# A minibinder against S-adenosylmethionine tRNA ribosyltransferase

The surface that this binder covers on S-adenosylmethionine tRNA ribosyltransferase from Dothideomycetidae is built from helices, loops and a little strand. It is rich in arginine and lysine, with aromatic and other nonpolar side chains set among the charges.

Target sequence: MSDDGAADDDHVGTILKRRLEDFLRQRHPPKTFCPSEVARALTAEELQQLGYAQWRDAMPAVREIAWDLRQNGQCEILQKGQSIDDVDLDEVRGPIRIRRVGD

Starting binder, 92 residues: NPISDEALEQFIYDVLGESEKNGLKDVEEDKAEKGGVISRDQESDALDLFSYYSNKEELDKVINELKEKYKNYKGVQLFLKLAEKKRDKYFQ

The predicted pose of the binder on its target:
Amino acid sequence: MSDDGAADDDHVGTILKRRLEDFLRQRHPPKTFCPSEVARALTAEELQQLGYAQWRDAMPAVREIAWDLRQNGQCEILQKGQSIDDVDLDEVRGPIRIRRVGD
Amino acid sequence: NPISDEALEQFIYDVLGESEKNGLKDVEEDKAEKGGVISRDQESDALDLFSYYSNKEELDKVINELKEKYKNYKGVQLFLKLAEKKRDKYFQ
């Protein structure tokens, strides 16, 4: 990652993706985690930088980033204990769990 | 009897919000076993189990199983009490 010369580091995706990748590194399969754990790890300062009043406001963005990481092969997304396939994110309803995939 | 996926998600978020409001969560430390807080691992365990079920009876069973599993952990018992209040508010 070349953050020094490439991009504005205040972008929502950059902060949230870094947090999510930290959870992927820390939670070893078969353990899963919920997107809310990622959102709730944001500090008050980070919430303010992202323009969110509360951690719940970050939830759609965290779900989108998890979906992108799934498409890149870095994690799987589970619902009710089963990896979800062949659906778009906007069709996914209810709580999800995220689990790191080994590369 | 079925809980919609959206209602389940809202229930989970409201329980977490009430937990933070009541000072039960210690995000920086996973050692809050006796002081009226819930540890990160205990909370994640409960969230995982809550996410599996689609009706009130199954959610009740999960809450009761967690009460027994963590019977010696005051913070988890308080967390589960908040979950029961939200369950009663959102589900029949």

The binder's first helix runs past target residues R40, W55, R56, M59 and R63 and the loop from R93 to P95. Its second helix meets target E37, R40, P95 and R97. All structures and binding effects described here are computed predictions, with no experimental measurement behind them. Each round compares one mutation with the parent, the best design up to that point.

Round 1. S44G, in the second helix, is inferior by the score. The parent's serine hydrogen-bonds to target E37 and R97, whereas the glycine variant cannot be placed reliably on the target. Losing the hydroxyl and loosening the helix are both plausible causes.

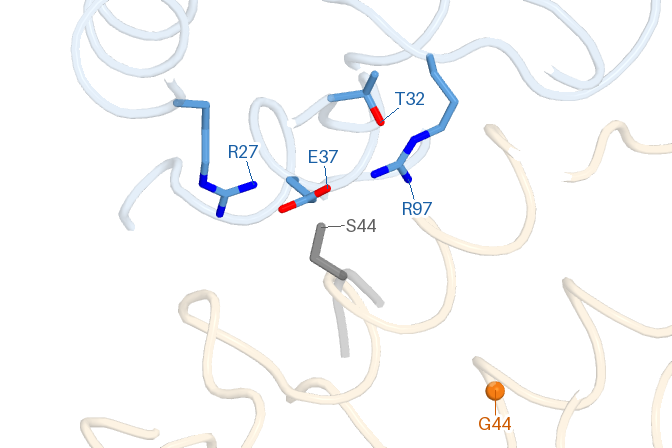
S44G overlaid on the parent's pose near target R27, T32, E37 and R97, with the old side chain gray, the new residue orange and target residues blue. The close-ups each come from a single predicted structure, whose polar contacts are dashed; the text follows the consensus of the predictions, so the two can differ.

Round 2. E9D, in the first helix, brings a predicted loss. Binder E9 forms a salt bridge with target R63 and rests against G94. Aspartate keeps the charge but is one methylene shorter, so reach may matter, although the variant's binding mode is too uncertain to confirm this.

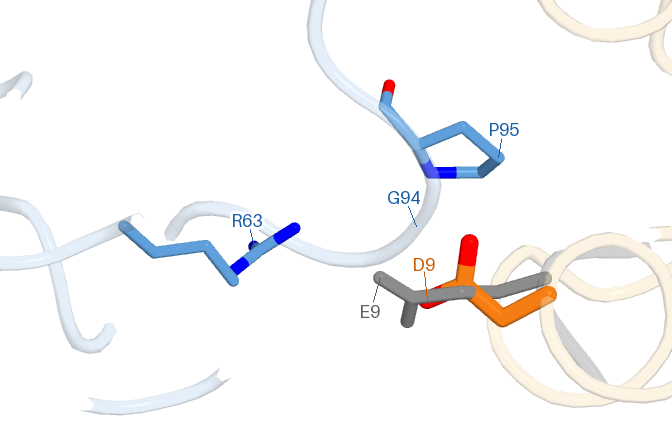
E9D with target R63, G94 and P95.

Round 3. D14Y is predicted to be harmful. This first-helix aspartate pairs with target R56, and with tyrosine in its place no dependable model of the complex emerges. A bulky, neutral ring is probably a poor substitute for the ion pair.

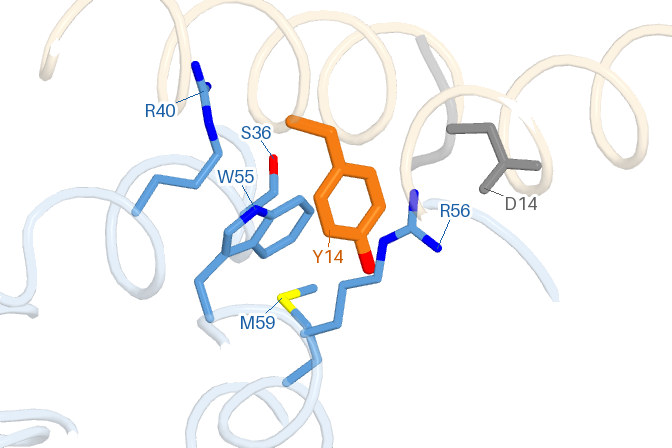
D14Y overlaid on the parent's pose near target W55, R56 and M59.

Round 4. Y53A, in a binder loop, gives a large predicted gain. The tyrosine has no lasting contact with the target, while the alanine makes a backbone hydrogen bond to target K80. Elsewhere, binder D41 gains a salt bridge with target R27 and binder S44 a backbone hydrogen bond to target R97, though binder Y13 stops leaning on target R56. Removing the ring may let the second helix settle more closely. This variant becomes the parent.

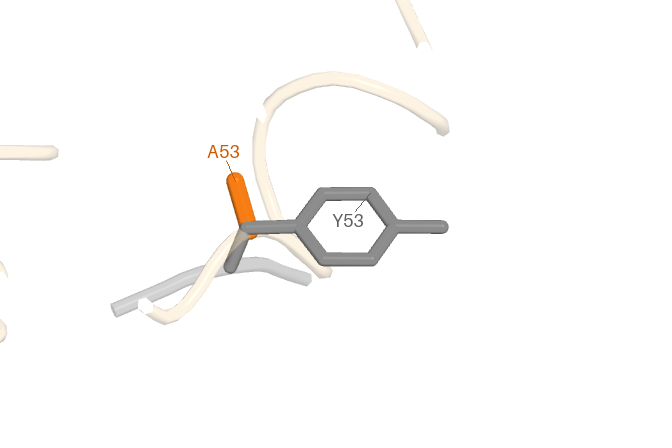
Y53A, with no target residue near enough to be drawn.

Round 5. D5T, early in the first helix, is inferior by the score. In the parent, D5 lies against target R93, and threonine instead hydrogen-bonds to that residue's backbone. The new bond apparently does not repay the removal of a negative charge from these basic surroundings.

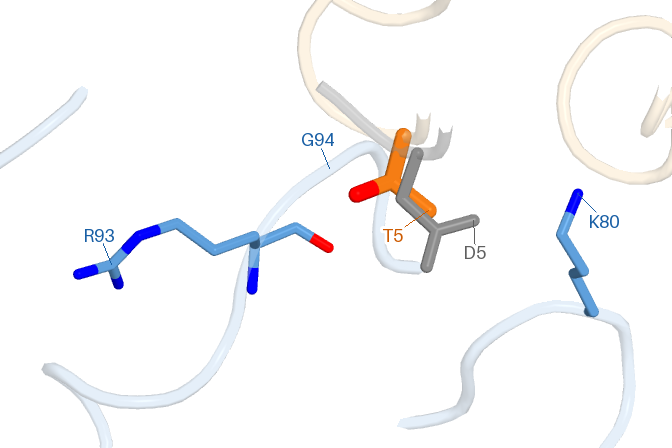
D5T with target K80, R93 and G94.

Round 6. E20T is predicted to be harmless but offers no advantage, so the parent stays. The first-helix glutamate hydrogen-bonds to target W55, whereas threonine only grazes target R40. The bond to tryptophan seems to contribute little in this parent.

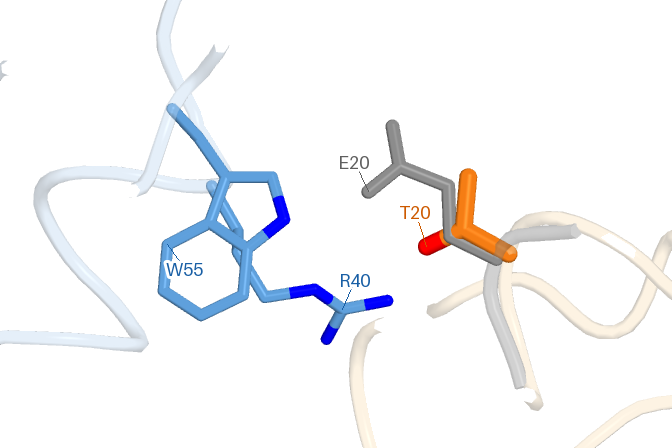
E20T with target R40 and W55.

Round 7. S44E produces a large predicted loss. The parent's serine now hydrogen-bonds to target R27, E37 and R97, and the variant has no trustworthy placement. Two arginines might seem to invite an acid, but glutamate probably crowds the site and brings its charge too near target E37.

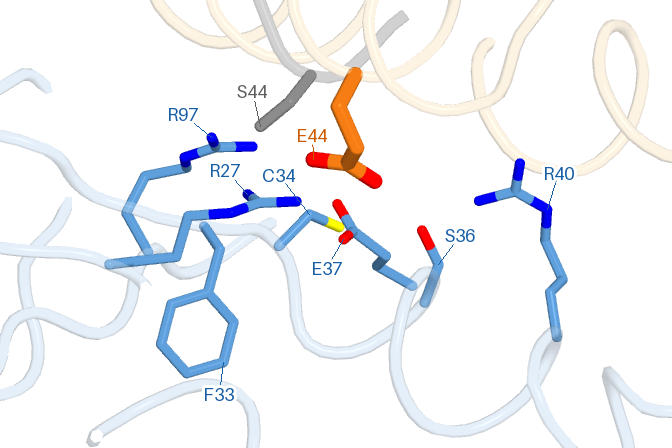
S44E with target R27, F33, C34, E37 and R97.

Round 8. D26V, in the binder's first strand, is far superior by the score. Aspartate holds no steady contact with the target and valine merely brushes target R40, so the contacts do not explain the size of the effect. One possibility is that valine, a good strand former, steadies the binder's own fold. The new parent carries both Y53A and D26V.

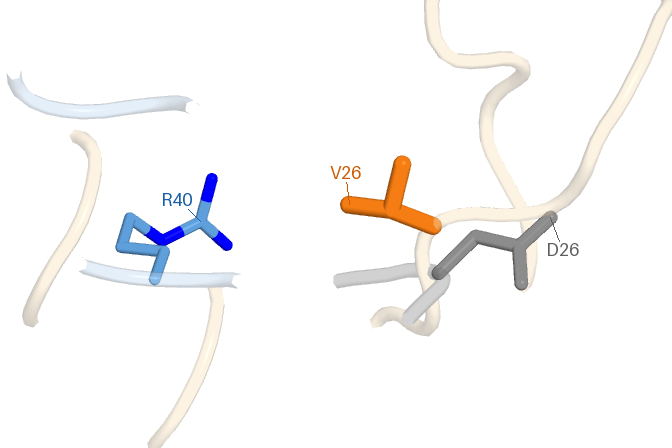
D26V with target R40.

Round 9. Y13F leaves the score essentially unchanged and is not kept. From the first helix, tyrosine lies against target S36, W55 and M59. Phenylalanine retains W55 and M59 and makes a backbone hydrogen bond to target R56, while the binder's own R40 comes near the like charge of target R27. The hydroxyl appears dispensable when the ring remains.

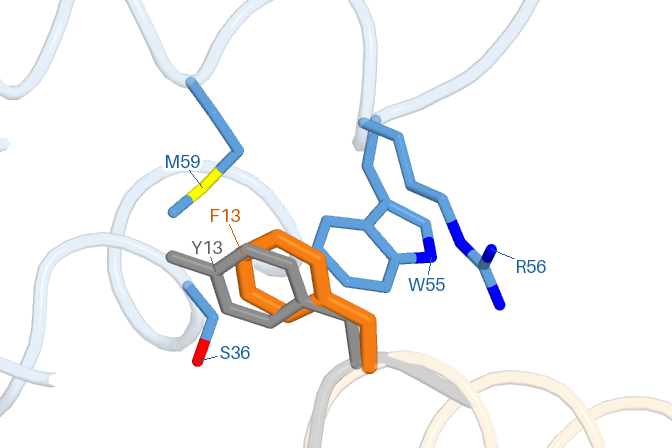
Y13F with target S36, W55, R56 and M59.

Round 10. L16W is predicted to be very harmful. Both side chains sit against target R40 and W55 from the first helix. Farther away, binder L47 gains contact with target E37, and binder Y52 loses its hydrogen bond to the backbone of target G81. The larger indole may shift the binder's seating, though the local contacts reveal no clear cause.

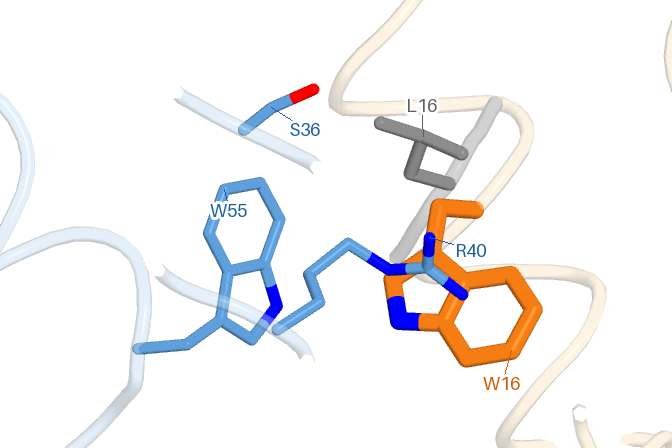
L16W with target S36, R40 and W55.

Round 11. D48E, in the second helix, is neutral by the score, and the parent is retained. Aspartate both touches target R97 and forms a salt bridge with it, while glutamate keeps only the packing. The bond from binder Y52 to the target G81 backbone also disappears. Neither interaction seems essential, which argues against blaming the G81 bond alone for the previous round.

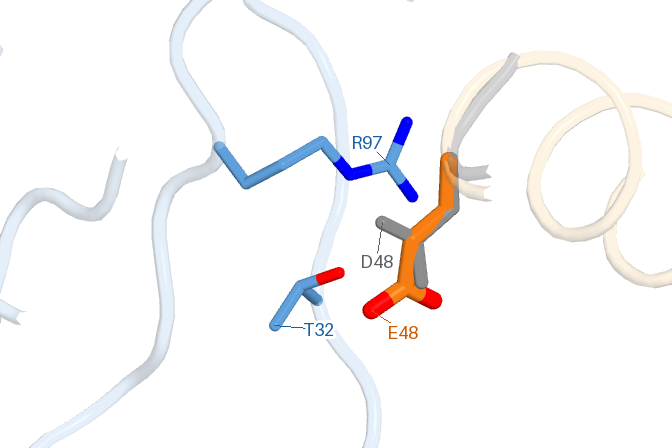
D48E with target T32 and R97.

Round 12. S51F is far inferior by the score. The small second-helix serine fits against target P95 and makes a backbone hydrogen bond to K80. Phenylalanine spreads over target Q79, P95, I96 and R97, but the K80 bond goes. So do the packing of binder L16 against target W55 and the hydrogen bonds from binder S44 and Y52 to target R97 and G81, respectively. The ring probably acts as a wedge, adding local contact at the expense of the wider fit.

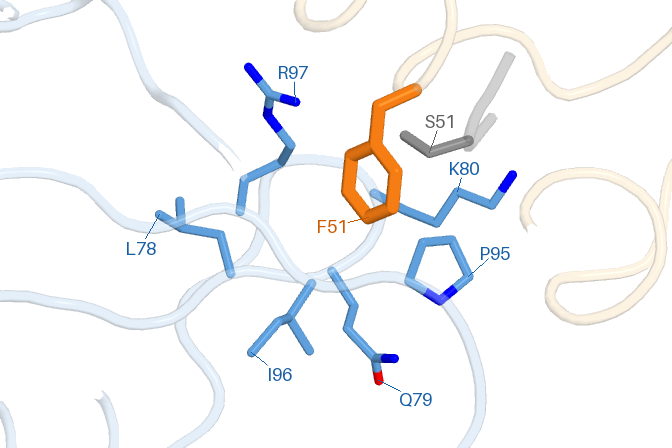
S51F with target Q79, K80, P95, I96 and R97.

Round 13. R40D, in the binder's second helix, results in a predicted loss. The arginine lightly touches target F23, R27 and E37. Aspartate keeps only a glancing contact with R27, and binder Y52 loses its bond to target G81. The reversed charge creates no salt bridge, and such faint contacts leave the cause of the loss unclear.

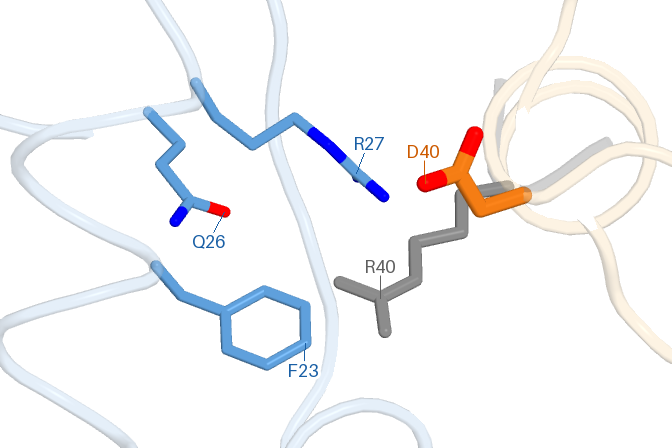
Binder mutation R40D with target F23, Q26 and R27.

Round 14. With D41K, the predicted loss is large. This second-helix aspartate forms salt bridges with target R27 and K31. Lysine finds no stable partner, and binder S44 also loses its hydrogen bond to target R27. Exchanging attraction for likely repulsion seems to disturb the neighbouring polar network as well.

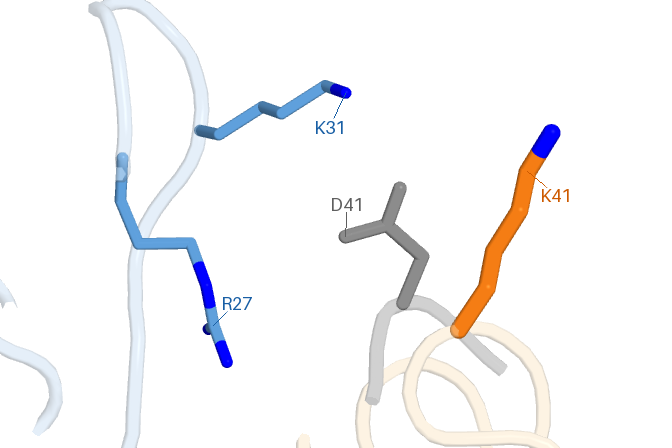
D41K with target R27 and K31.

Round 15. S44D is predicted to be strongly harmful. In this parent the serine bonds to target R27, E37 and R97 and to the backbone of T32, while the variant's position on the target is unresolved. Glycine, glutamate and aspartate all fall below serine, suggesting that the site favors a small, neutral group able both to donate and to accept hydrogen bonds.

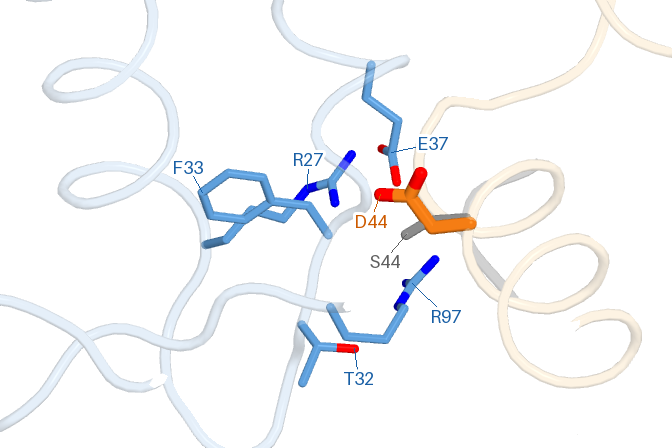
S44D overlaid on the parent's pose near target R27, T32, E37 and R97.

Round 16. E9I is inferior by the score. Isoleucine preserves the glutamate's packing against target G94 and P95 but cannot pair with R63. Binder D5 and R40 gain contact with target G94 and F23, respectively, while binder Y52 stops resting on target G81. The added packing apparently fails to replace the salt bridge.

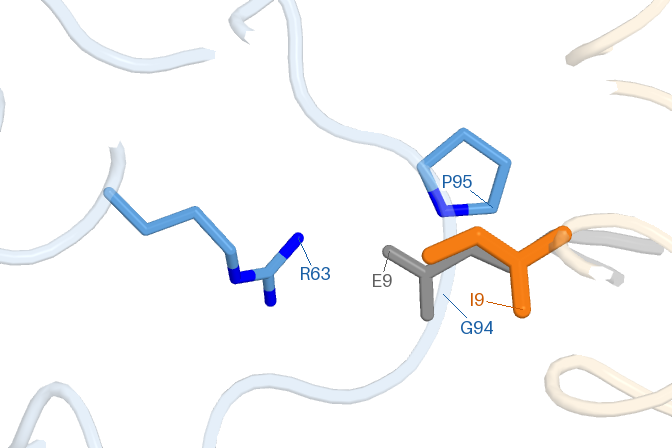
E9I with target R63, G94 and P95.

Round 17. D5E is predicted to be harmless, with no gain to carry forward. Glutamate keeps the contact with target R93 and adds a salt bridge with target K80, as binder Y52 loses its backbone hydrogen bond to that lysine. The two changes may cancel. Taken with D5T, this suggests that charge matters more than length at position 5.

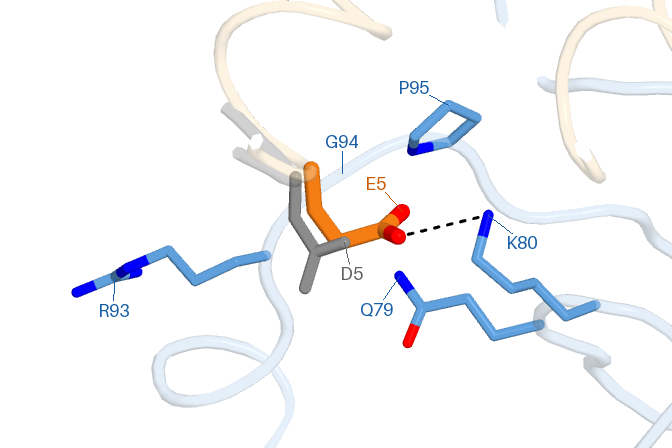
D5E with target K80, R93, G94 and P95.

Round 18. Y52I, at the end of the second helix, gives a predicted loss. Tyrosine lies along target K80 and G81, with backbone-mediated hydrogen bonds to both. Isoleucine retains only packing against K80, probably because a short, branched side chain covers this loop less well than a flat ring.

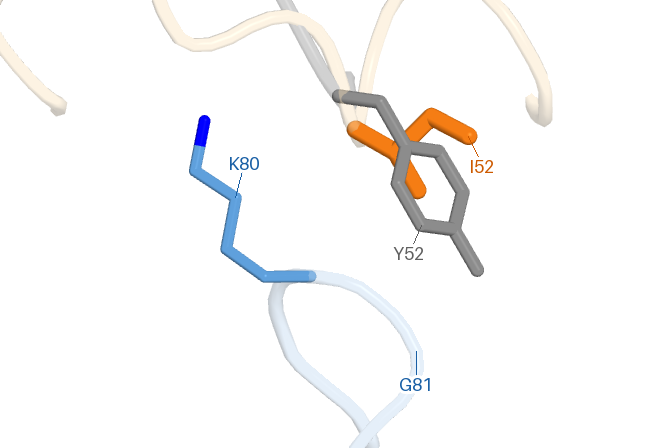
Y52I with target K80 and G81.

Round 19. E9V is far inferior by the score. Valine still meets target G94 and P95, but the glutamate's bridge to R63 is gone, and the shifts elsewhere match those of E9I. The contacts do not show why valine costs more than isoleucine. Together, the substitutions at position 9 point to a need for both negative charge and reach.

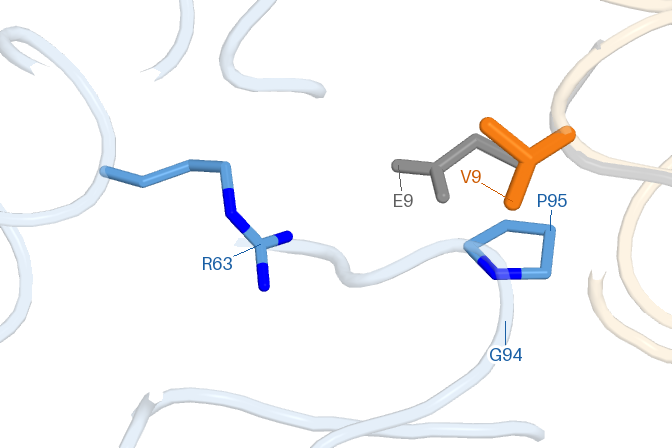
E9V with target R63, G94 and P95.

The best design of the series is the round 8 variant, which combines Y53A and D26V. It is far superior to the start by the score, and its interface is modelled with confidence.

Final sequence: NPISDEALEQFIYDVLGESEKNGLKVVEEDKAEKGGVISRDQESDALDLFSYASNKEELDKVINELKEKYKNYKGVQLFLKLAEKKRDKYFQ

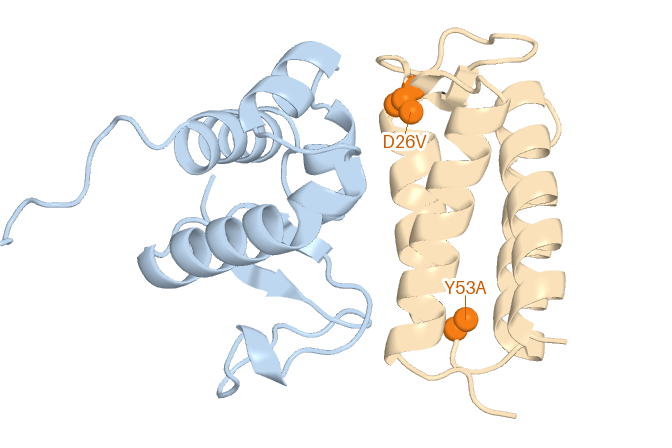
The final complex, with the target pale blue, the binder pale orange and the side chains changed by D26V and Y53A as orange spheres.

Against this target, the predictions favor well-placed acids: binder E9 facing target R63, D14 facing R56, and D41 facing R27 and K31, with either acid at binder position 5. They favor serine at binder 44, within the polar network around target E37 and R97, and a small residue at 51, beside target P95. The preferred packing comes from an aromatic ring at binder 13 and leucine at 16 over target W55, and from tyrosine at 52 along target K80 and G81. Binder positions 20 and 48 tolerate the substitutions tried.

At the margins of the binder's interface, the predictions prefer alanine at 53, valine at 26, and arginine over aspartate at 40. They disfavor large rings at 16 and 51, glycine or an acid at 44, a shorter acid at 9, and removal of the negative charge at 5, 9, 14 or 41.